Researcher: The target is the protein component of ribonuclease P from Bacillota: MEAANRLRKNEDFRKVYKEGNSIANKLLILYIKKNAFDYNRAGFTVSKKVGKSVIRSKVKRRMRESYRLNDSKLLQGYDLVFVARQGCNEATFQEIESALLHLIGKKKLLKK

The starting binder is an antibody Fv, numbered sequentially along each chain: VH: QITLKESGPTLVKPTQTLTLTCTVSGFSLEDYNVHWIRQPPGKALEWLGVIQMGGYKKYNAAFMSRLTITKDNSKNQVVLTMNNMDPVDTATYYCARREIFDLALDYWGQGTLVTVSS VL: DIQMTQSPSSLSASVGDRVTITCKASQDIYNILAWYQQKPGKAPKLLIYDASIRETGVPDRFSGSGYGTDFTFTISSLQPEDIATYFCQQAAELPYTFGQGTKLEIK

Folding the sequences together gives this model.
Amino acid sequence: MEAANRLRKNEDFRKVYKEGNSIANKLLILYIKKNAFDYNRAGFTVSKKVGKSVIRSKVKRRMRESYRLNDSKLLQGYDLVFVARQGCNEATFQEIESALLHLIGKKKLLKK
Amino acid sequence: QITLKESGPTLVKPTQTLTLTCTVSGFSLEDYNVHWIRQPPGKALEWLGVIQMGGYKKYNAAFMSRLTITKDNSKNQVVLTMNNMDPVDTATYYCARREIFDLALDYWGQGTLVTVSS
Amino acid sequence: DIQMTQSPSSLSASVGDRVTITCKASQDIYNILAWYQQKPGKAPKLLIYDASIRETGVPDRFSGSGYGTDFTFTISSLQPEDIATYFCQQAAELPYTFGQGTKLEIK
Repeated sequence: MEAANRLRKNEDFRKVYKEGNSIANKLLILYIKKNAFDYNRAGFTVSKKVGKSVIRSKVKRRMRESYRLNDSKLLQGYDLVFVARQGCNEATFQEIESALLHLIGKKKLLKK
Repeated sequence: QITLKESGPTLVKPTQTLTLTCTVSGFSLEDYNVHWIRQPPGKALEWLGVIQMGGYKKYNAAFMSRLTITKDNSKNQVVLTMNNMDPVDTATYYCARREIFDLALDYWGQGTLVTVSS
Repeated sequence: DIQMTQSPSSLSASVGDRVTITCKASQDIYNILAWYQQKPGKAPKLLIYDASIRETGVPDRFSGSGYGTDFTFTISSLQPEDIATYFCQQAAELPYTFGQGTKLEIK
């Protein structure tokens, strides 16, 4: 994922949490807000409740890869933060990807 | 120790405005969302609204015309204001918190009973 | 709004009994359901979140299960200190809605 398309600063994550709307499903929470750019920026957070450092890193990578594989399908101009819920501890890559796409669809973020 | 405590009047006359204060300790209002919930005697709990960590508010449509939630992060206080109280608004009022990484209300105040009568 | 229908409304059981309480949601809430314990005059206490996950410090005798619309809360071996009202809450969408509660008493 390109550096410009990634939320990296804690300040930017907190702006999305503070100002953004949220929606959830079995595995993920999505926080989303409009940004001032013509491109999306995505961030990924894994709750400590998901597991130890190794498990959290694996879950985070799976979310990032799921997003990267599907970002061309998305409407642009949004900051998005995906938060992994506890169930991601035992979730497969396909389950995480399906959960990510489901939230994107519910927020009407898919290109027509 | 994480605590929330509701305070304010216990008796309000019909048509008056109720103001309740939730004082929190052990966490920052900059990091958590705070919800207001009430329970009428013998009935299920009712969600009233939320003030998010960034100050944004969402209200239950049934109450939004007369409900305001505000906060002061430096005083650790969240304030509920409800206009035009009616006897049906008699209930125990709770504040509760939710962190942004979870969907459950993990800590609640003990509640305060507000009676609305002439 | 999502309606939560909880049953039974009251329940009497003996120490050591297995106790089961159910909640039904009027629409799919996935696993986004919590169970709370409330003793008289006390704050509600979170026991179970995400339908099946025990909150830290909650004894193993408390458990939850379910997905979609049908949810079950179980106390595997009732203890005297478990006398309380128990209620479910969906957090899938606002407004949050609650079951009407189950008052649990010891015979």

How does it sit?

Modeller: All structures and outcomes here come from computation, not experiment. The heavy-chain CDR-H3 loop lies across target Tyr17, Ala24, Ile29, Tyr31 and Val83, while light-chain CDR-L1 meets target Asn25 and Lys26. Binder aspartates form salt bridges with target Arg14, Lys49 and Arg85.

Researcher: Should I prioritize light-chain Y30R?

Modeller: No, predicted binding falls sharply. In CDR-L1, Tyr30 rests against target Asn25 and His102 and hydrogen-bonds to target Lys106. The mutant has no reliable pose, but arginine plausibly loses the ring's fit while bringing positive charge near target lysines.

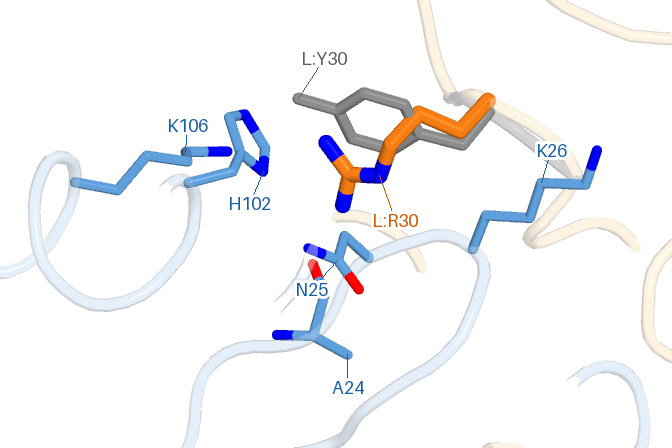
Light-chain Y30R overlaid on the earlier pose near target Asn25, His102 and Lys106, with the old side chain gray, the new orange and target residues blue. Only one of the repeated predictions is pictured each time, with dashes for its possible hydrogen bonds; the text goes by what most predictions agree on, which may be fewer bonds.

Researcher: Do heavy-chain D31F and R98F together leave binding intact?

Modeller: No, they severely impair modelled binding. Heavy-chain Asp31 pairs with target Arg14, and heavy-chain Arg98 hydrogen-bonds to target Tyr31. Phenylalanine's side chain can make neither bond, though the mutant's placement is uncertain and neither substitution can be blamed alone.

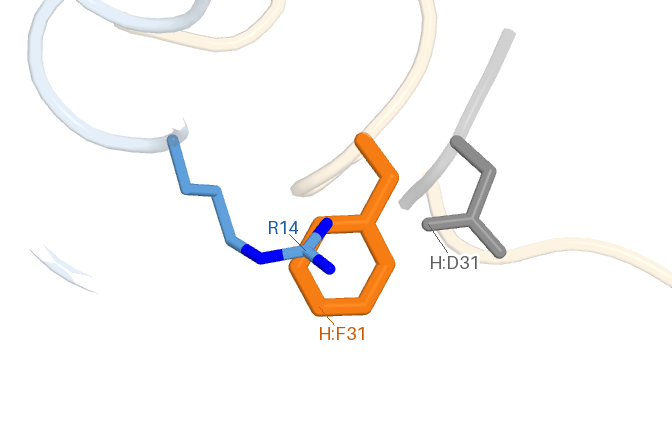
Heavy-chain D31F beside target Arg14.

Researcher: Real talk, is heavy-chain Y56R with L103W bad news?

Modeller: Yes, predicted binding suffers badly. Heavy-chain Tyr56 only grazes target Lys18, whereas heavy-chain Leu103 nestles among target Ala24, Ile29 and Arg85. Tryptophan may crowd that site, or arginine may repel the lysine; no dependable structure emerges to settle it.

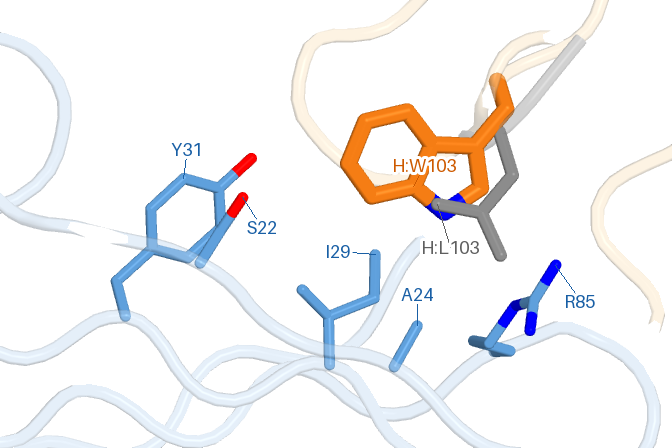
Heavy-chain L103W among target Ala24, Ile29 and Arg85.

Researcher: Is light-chain Y30H worth prioritizing?

Modeller: No, computed binding drops steeply, and the pose is unresolved. Histidine keeps a ring, but a smaller, more polar one, which may not reproduce tyrosine's fit against target Asn25 and His102.

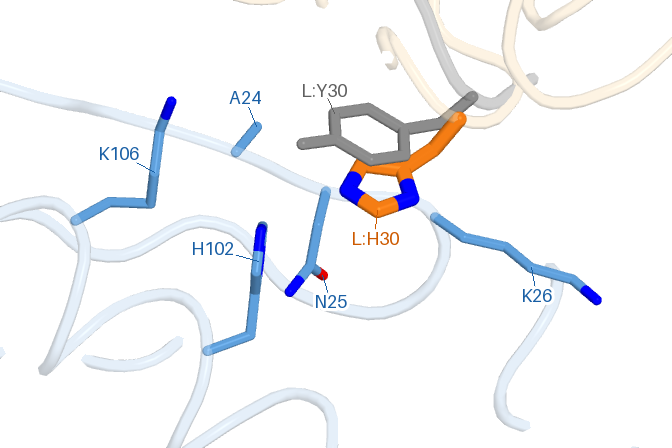
Light-chain Y30H near target Asn25, His102 and Lys106.

Researcher: Does binding survive heavy-chain I100Y with D102G?

Modeller: No, it is predicted to be far weaker, with no trustworthy pose. In CDR-H3, Ile100 leans on target Tyr17, and Asp102 forms a salt bridge with target Lys49. Tyrosine may be too bulky, while glycine removes the charge and may loosen the loop. Their effects cannot be separated.

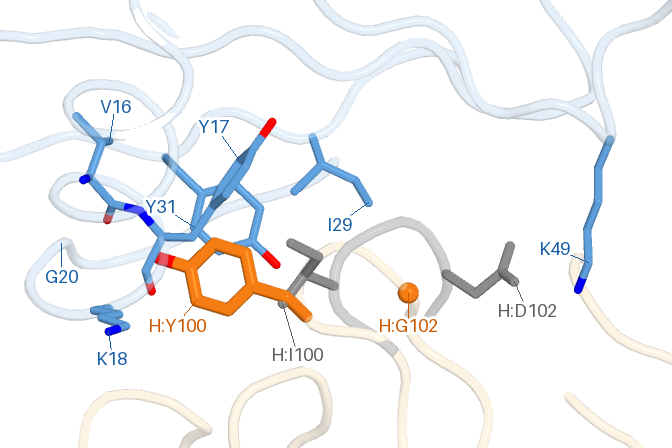
Heavy-chain I100Y and D102G overlaid on the earlier pose near target Tyr17, Tyr31 and Lys49.

Researcher: Is light-chain I32T bad news for binding?

Modeller: Yes, modelled binding suffers greatly. This CDR-L1 isoleucine sits against target Ala24 and Asn25. The mutant cannot be placed with confidence, but the smaller, polar threonine probably offers too little nonpolar surface.

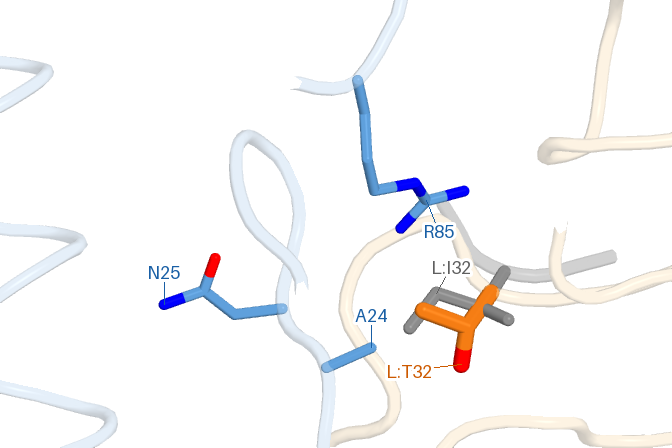
Light-chain I32T beside target Ala24, Asn25 and Arg85.

Researcher: Should I prioritize heavy-chain I100V with light-chain A92L?

Modeller: Yes, predicted binding rises greatly, and this mutant replaces the start as the incumbent, the design to build on. Valine keeps isoleucine's contact with target Tyr17 and its backbone hydrogen bond to target Tyr31. In CDR-L3, leucine brushes target Ala24, where alanine had no steady contact.

Elsewhere, heavy-chain Gln52 now meets target Gly20 and light-chain Tyr49 meets target Lys49, while light-chain Tyr30 loses its bond to target Lys106. The interface may settle differently, but neither substitution earns the credit alone.

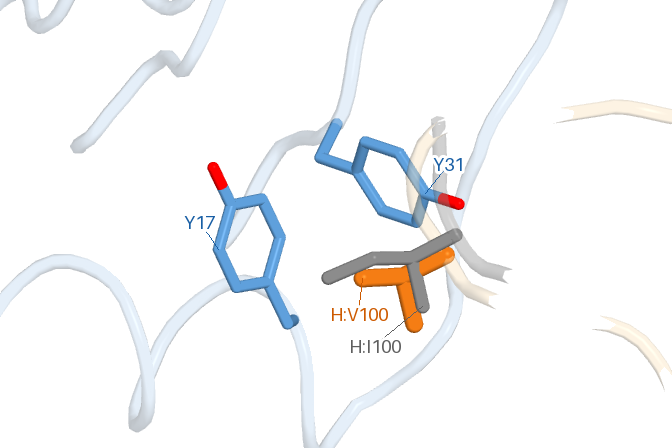
Heavy-chain I100V beside target Tyr17 and Tyr31.

Researcher: Does heavy-chain G54K with light-chain Y30F leave binding intact?

Modeller: No, computed binding falls far below the incumbent's, with no convincing pose. Heavy-chain Gly54 lightly contacts target Lys18, so lysine there could add crowding and repulsion. Light-chain Tyr30, now against target Asn25 and Lys26, loses its hydroxyl. Either change could be responsible.

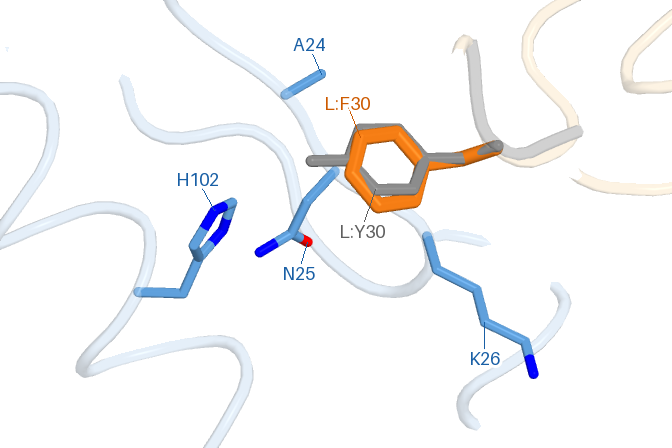
Light-chain Y30F overlaid on the earlier pose near target Asn25 and Lys26.

Researcher: Real talk, is heavy-chain Q52T bad news?

Modeller: No, good news: predicted binding rises, making this the incumbent. In CDR-H2, glutamine lies against target Gly20, whereas threonine hydrogen-bonds to the backbone of target Lys18. A short side chain with a hydroxyl seems well suited to gripping this helix end.

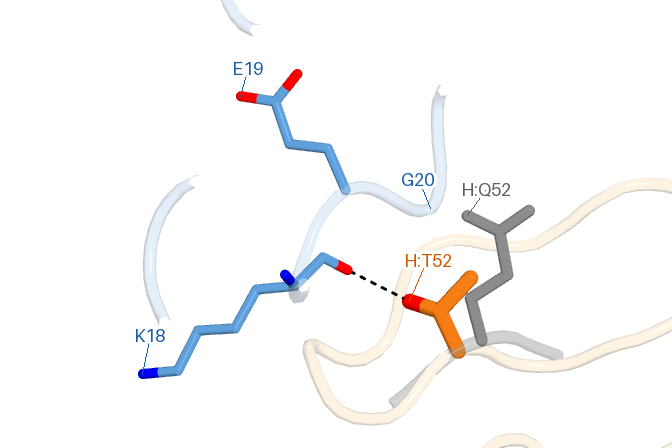
Heavy-chain Q52T near target Lys18, Glu19 and Gly20.

Researcher: Should light-chain N31E be a priority?

Modeller: No, modelled binding falls sharply. This CDR-L1 asparagine hydrogen-bonds to target Arg85, and glutamate turns that into a salt bridge. That looks attractive, so the contacts do not explain the loss.

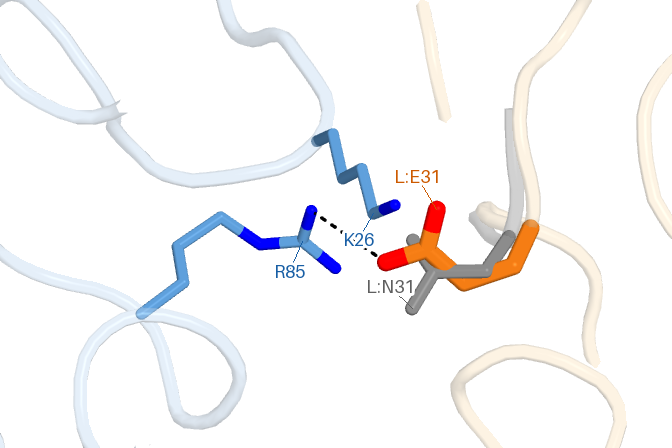
Light-chain N31E beside target Lys26 and Arg85.

Researcher: Does heavy-chain E30W leave binding intact?

Modeller: No, it impairs predicted binding. This CDR-H1 position keeps its backbone hydrogen bond to target Arg14, so the contacts show no cause. Losing a negative charge near a basic helix is one possibility.

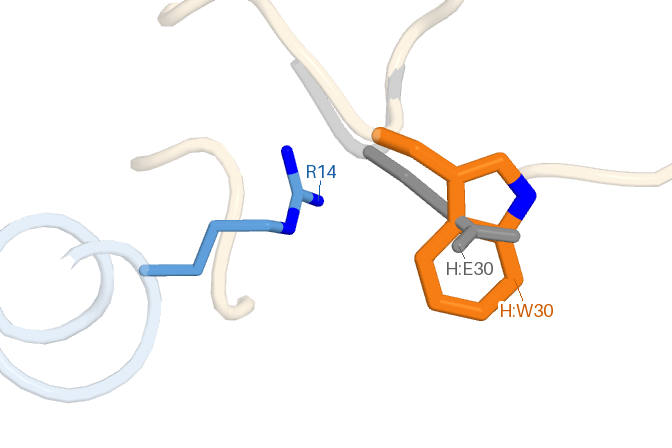
Heavy-chain E30W beside target Arg14.

Researcher: Is heavy-chain G54R bad news?

Modeller: Yes, computed binding suffers heavily. In the incumbent, this CDR-H2 glycine makes a backbone-to-backbone hydrogen bond with target Lys18. The mutant's arrangement is uncertain, but such a close approach probably leaves little room for arginine.

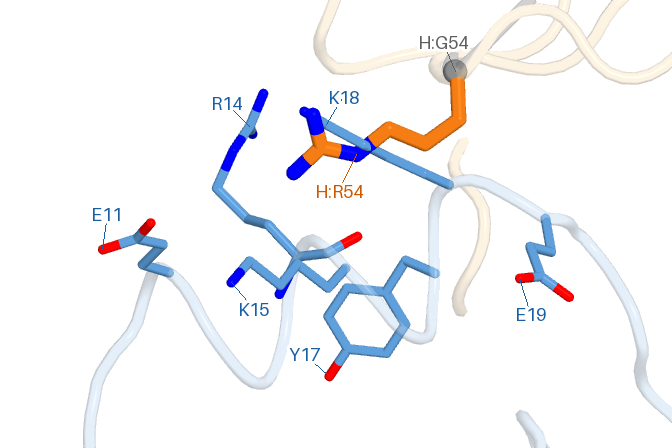
Heavy-chain G54R overlaid on the earlier pose near target Arg14, Lys15 and Lys18.

Researcher: Should I prioritize heavy-chain D31E?

Modeller: No, binding is expected to fall. Aspartate in CDR-H1 forms a salt bridge with target Arg14, which glutamate hardly contacts. The charge is the same, so the extra methylene probably misplaces the carboxylate.

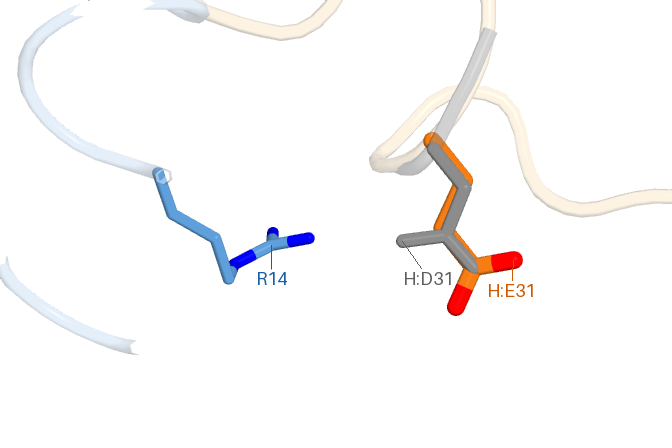
Heavy-chain D31E beside target Arg14.

Researcher: Does binding hold up with heavy-chain G54Y?

Modeller: No, predicted binding is much weaker, and no reliable pose shows whether the backbone bond to target Lys18 survives. Uncharged tyrosine fares poorly just as arginine does, suggesting that glycine's size or backbone freedom is what matters.

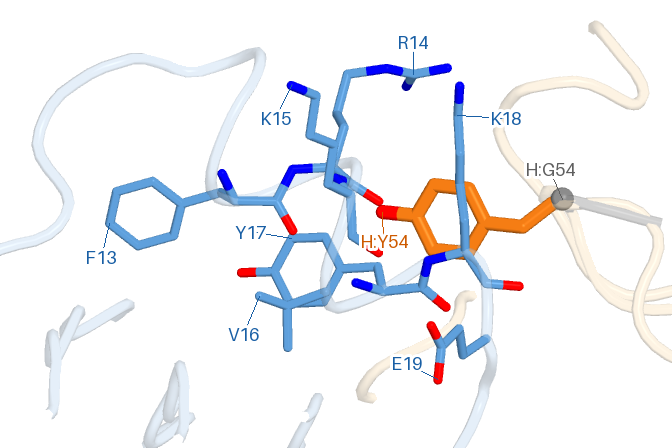
Heavy-chain G54Y overlaid on the earlier pose near target Arg14, Tyr17 and Lys18.

Researcher: Real talk, is light-chain N31W bad news?

Modeller: Yes, modelled binding suffers badly. Tryptophan gives up the hydrogen bond to target Arg85 and leans on target Lys26, which loses its contact with light-chain Tyr67. Taken with the glutamate result, this suggests a preference for a small, neutral, polar side chain.

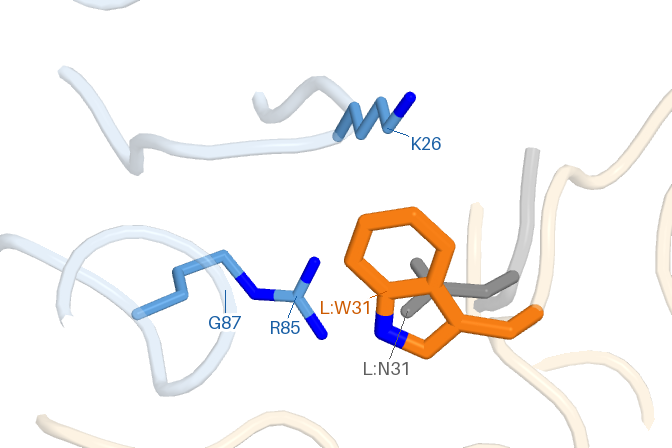
Light-chain N31W near target Lys26, Arg85 and Gly87.

Researcher: Is heavy-chain F101L one to prioritize?

Modeller: Yes, predicted binding rises, and this becomes the incumbent. In CDR-H3, leucine touches target Tyr17, Thr45 and Val83, just as phenylalanine does. The unchanged partners leave the gain unexplained, though a smaller, flexible hydrophobe may fit more comfortably.

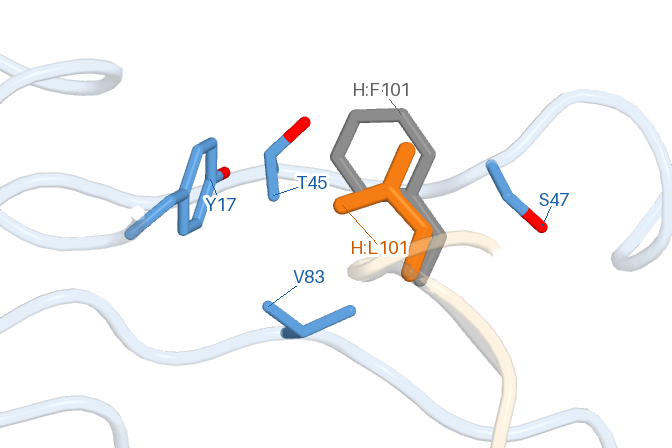
Heavy-chain F101L among target Tyr17, Thr45 and Val83.

Researcher: Does light-chain Y49W leave binding intact?

Modeller: Yes, computed binding is essentially untouched, and the incumbent stays. Either ring at this framework position lies against target Lys49, so the larger one appears to add nothing.

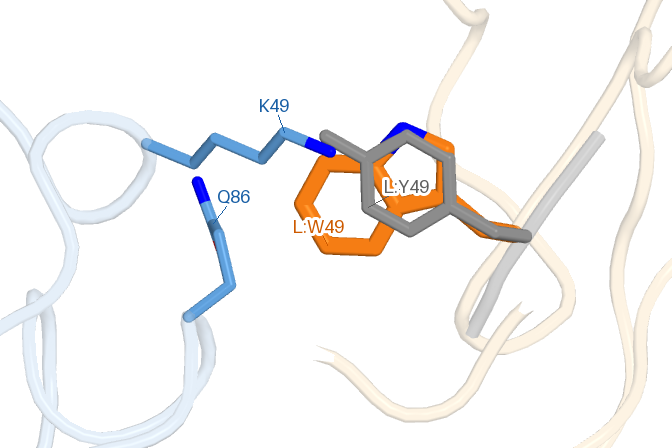
Light-chain Y49W near target Lys49 and Gln86.

Researcher: Which design comes out best?

Modeller: The one carrying heavy-chain Q52T, I100V and F101L with light-chain A92L. It has a confidently modelled interface and is predicted to bind far better than the start: VH: QITLKESGPTLVKPTQTLTLTCTVSGFSLEDYNVHWIRQPPGKALEWLGVITMGGYKKYNAAFMSRLTITKDNSKNQVVLTMNNMDPVDTATYYCARREVLDLALDYWGQGTLVTVSS VL: DIQMTQSPSSLSASVGDRVTITCKASQDIYNILAWYQQKPGKAPKLLIYDASIRETGVPDRFSGSGYGTDFTFTISSLQPEDIATYFCQQALELPYTFGQGTKLEIK

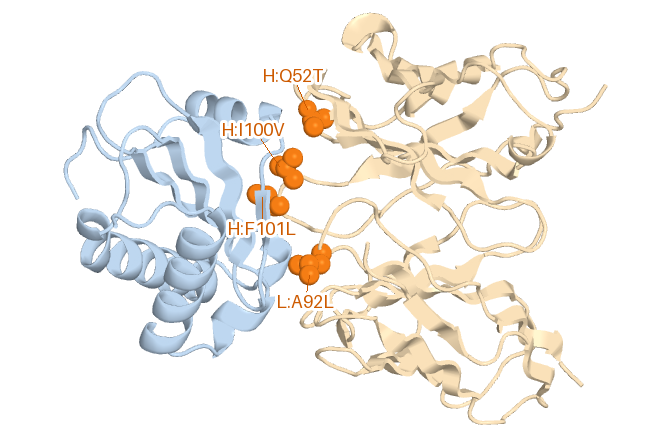
The whole final complex, with the target pale blue, the binder pale orange and side chains that differ from the start as orange spheres.

Researcher: So what does this target want from a binder?

Modeller: The predictions favor modestly sized aliphatic side chains in CDR-H3: heavy-chain Val100 and Leu101 around target Tyr17, and heavy-chain Leu103 against target Ala24 and Ile29. Beside them, heavy-chain Arg98 hydrogen-bonds to target Tyr31. Heavy-chain Asp31, heavy-chain Asp102 and light-chain Asp50 pair with target Arg14, Lys49 and Arg85, respectively.

They also favor a compact CDR-H2, with heavy-chain Thr52 and Gly54 bonding to the backbone of target Lys18. Along the target's Ala24 to Lys26 stretch and nearby Arg85, they favor keeping the light-chain trio of aromatic Tyr30, neutral polar Asn31 and hydrophobic Ile32. Light-chain position 49 accepts tyrosine or tryptophan.

They disfavor bulk at heavy-chain 54, tryptophan at heavy-chain 30 or light-chain 31 and, on evidence from paired substitutions only, large aromatics at heavy-chain 100 and 103. Opposite charge is not enough either: glutamate at position 31 of either chain faces a target arginine, yet lowers predicted binding.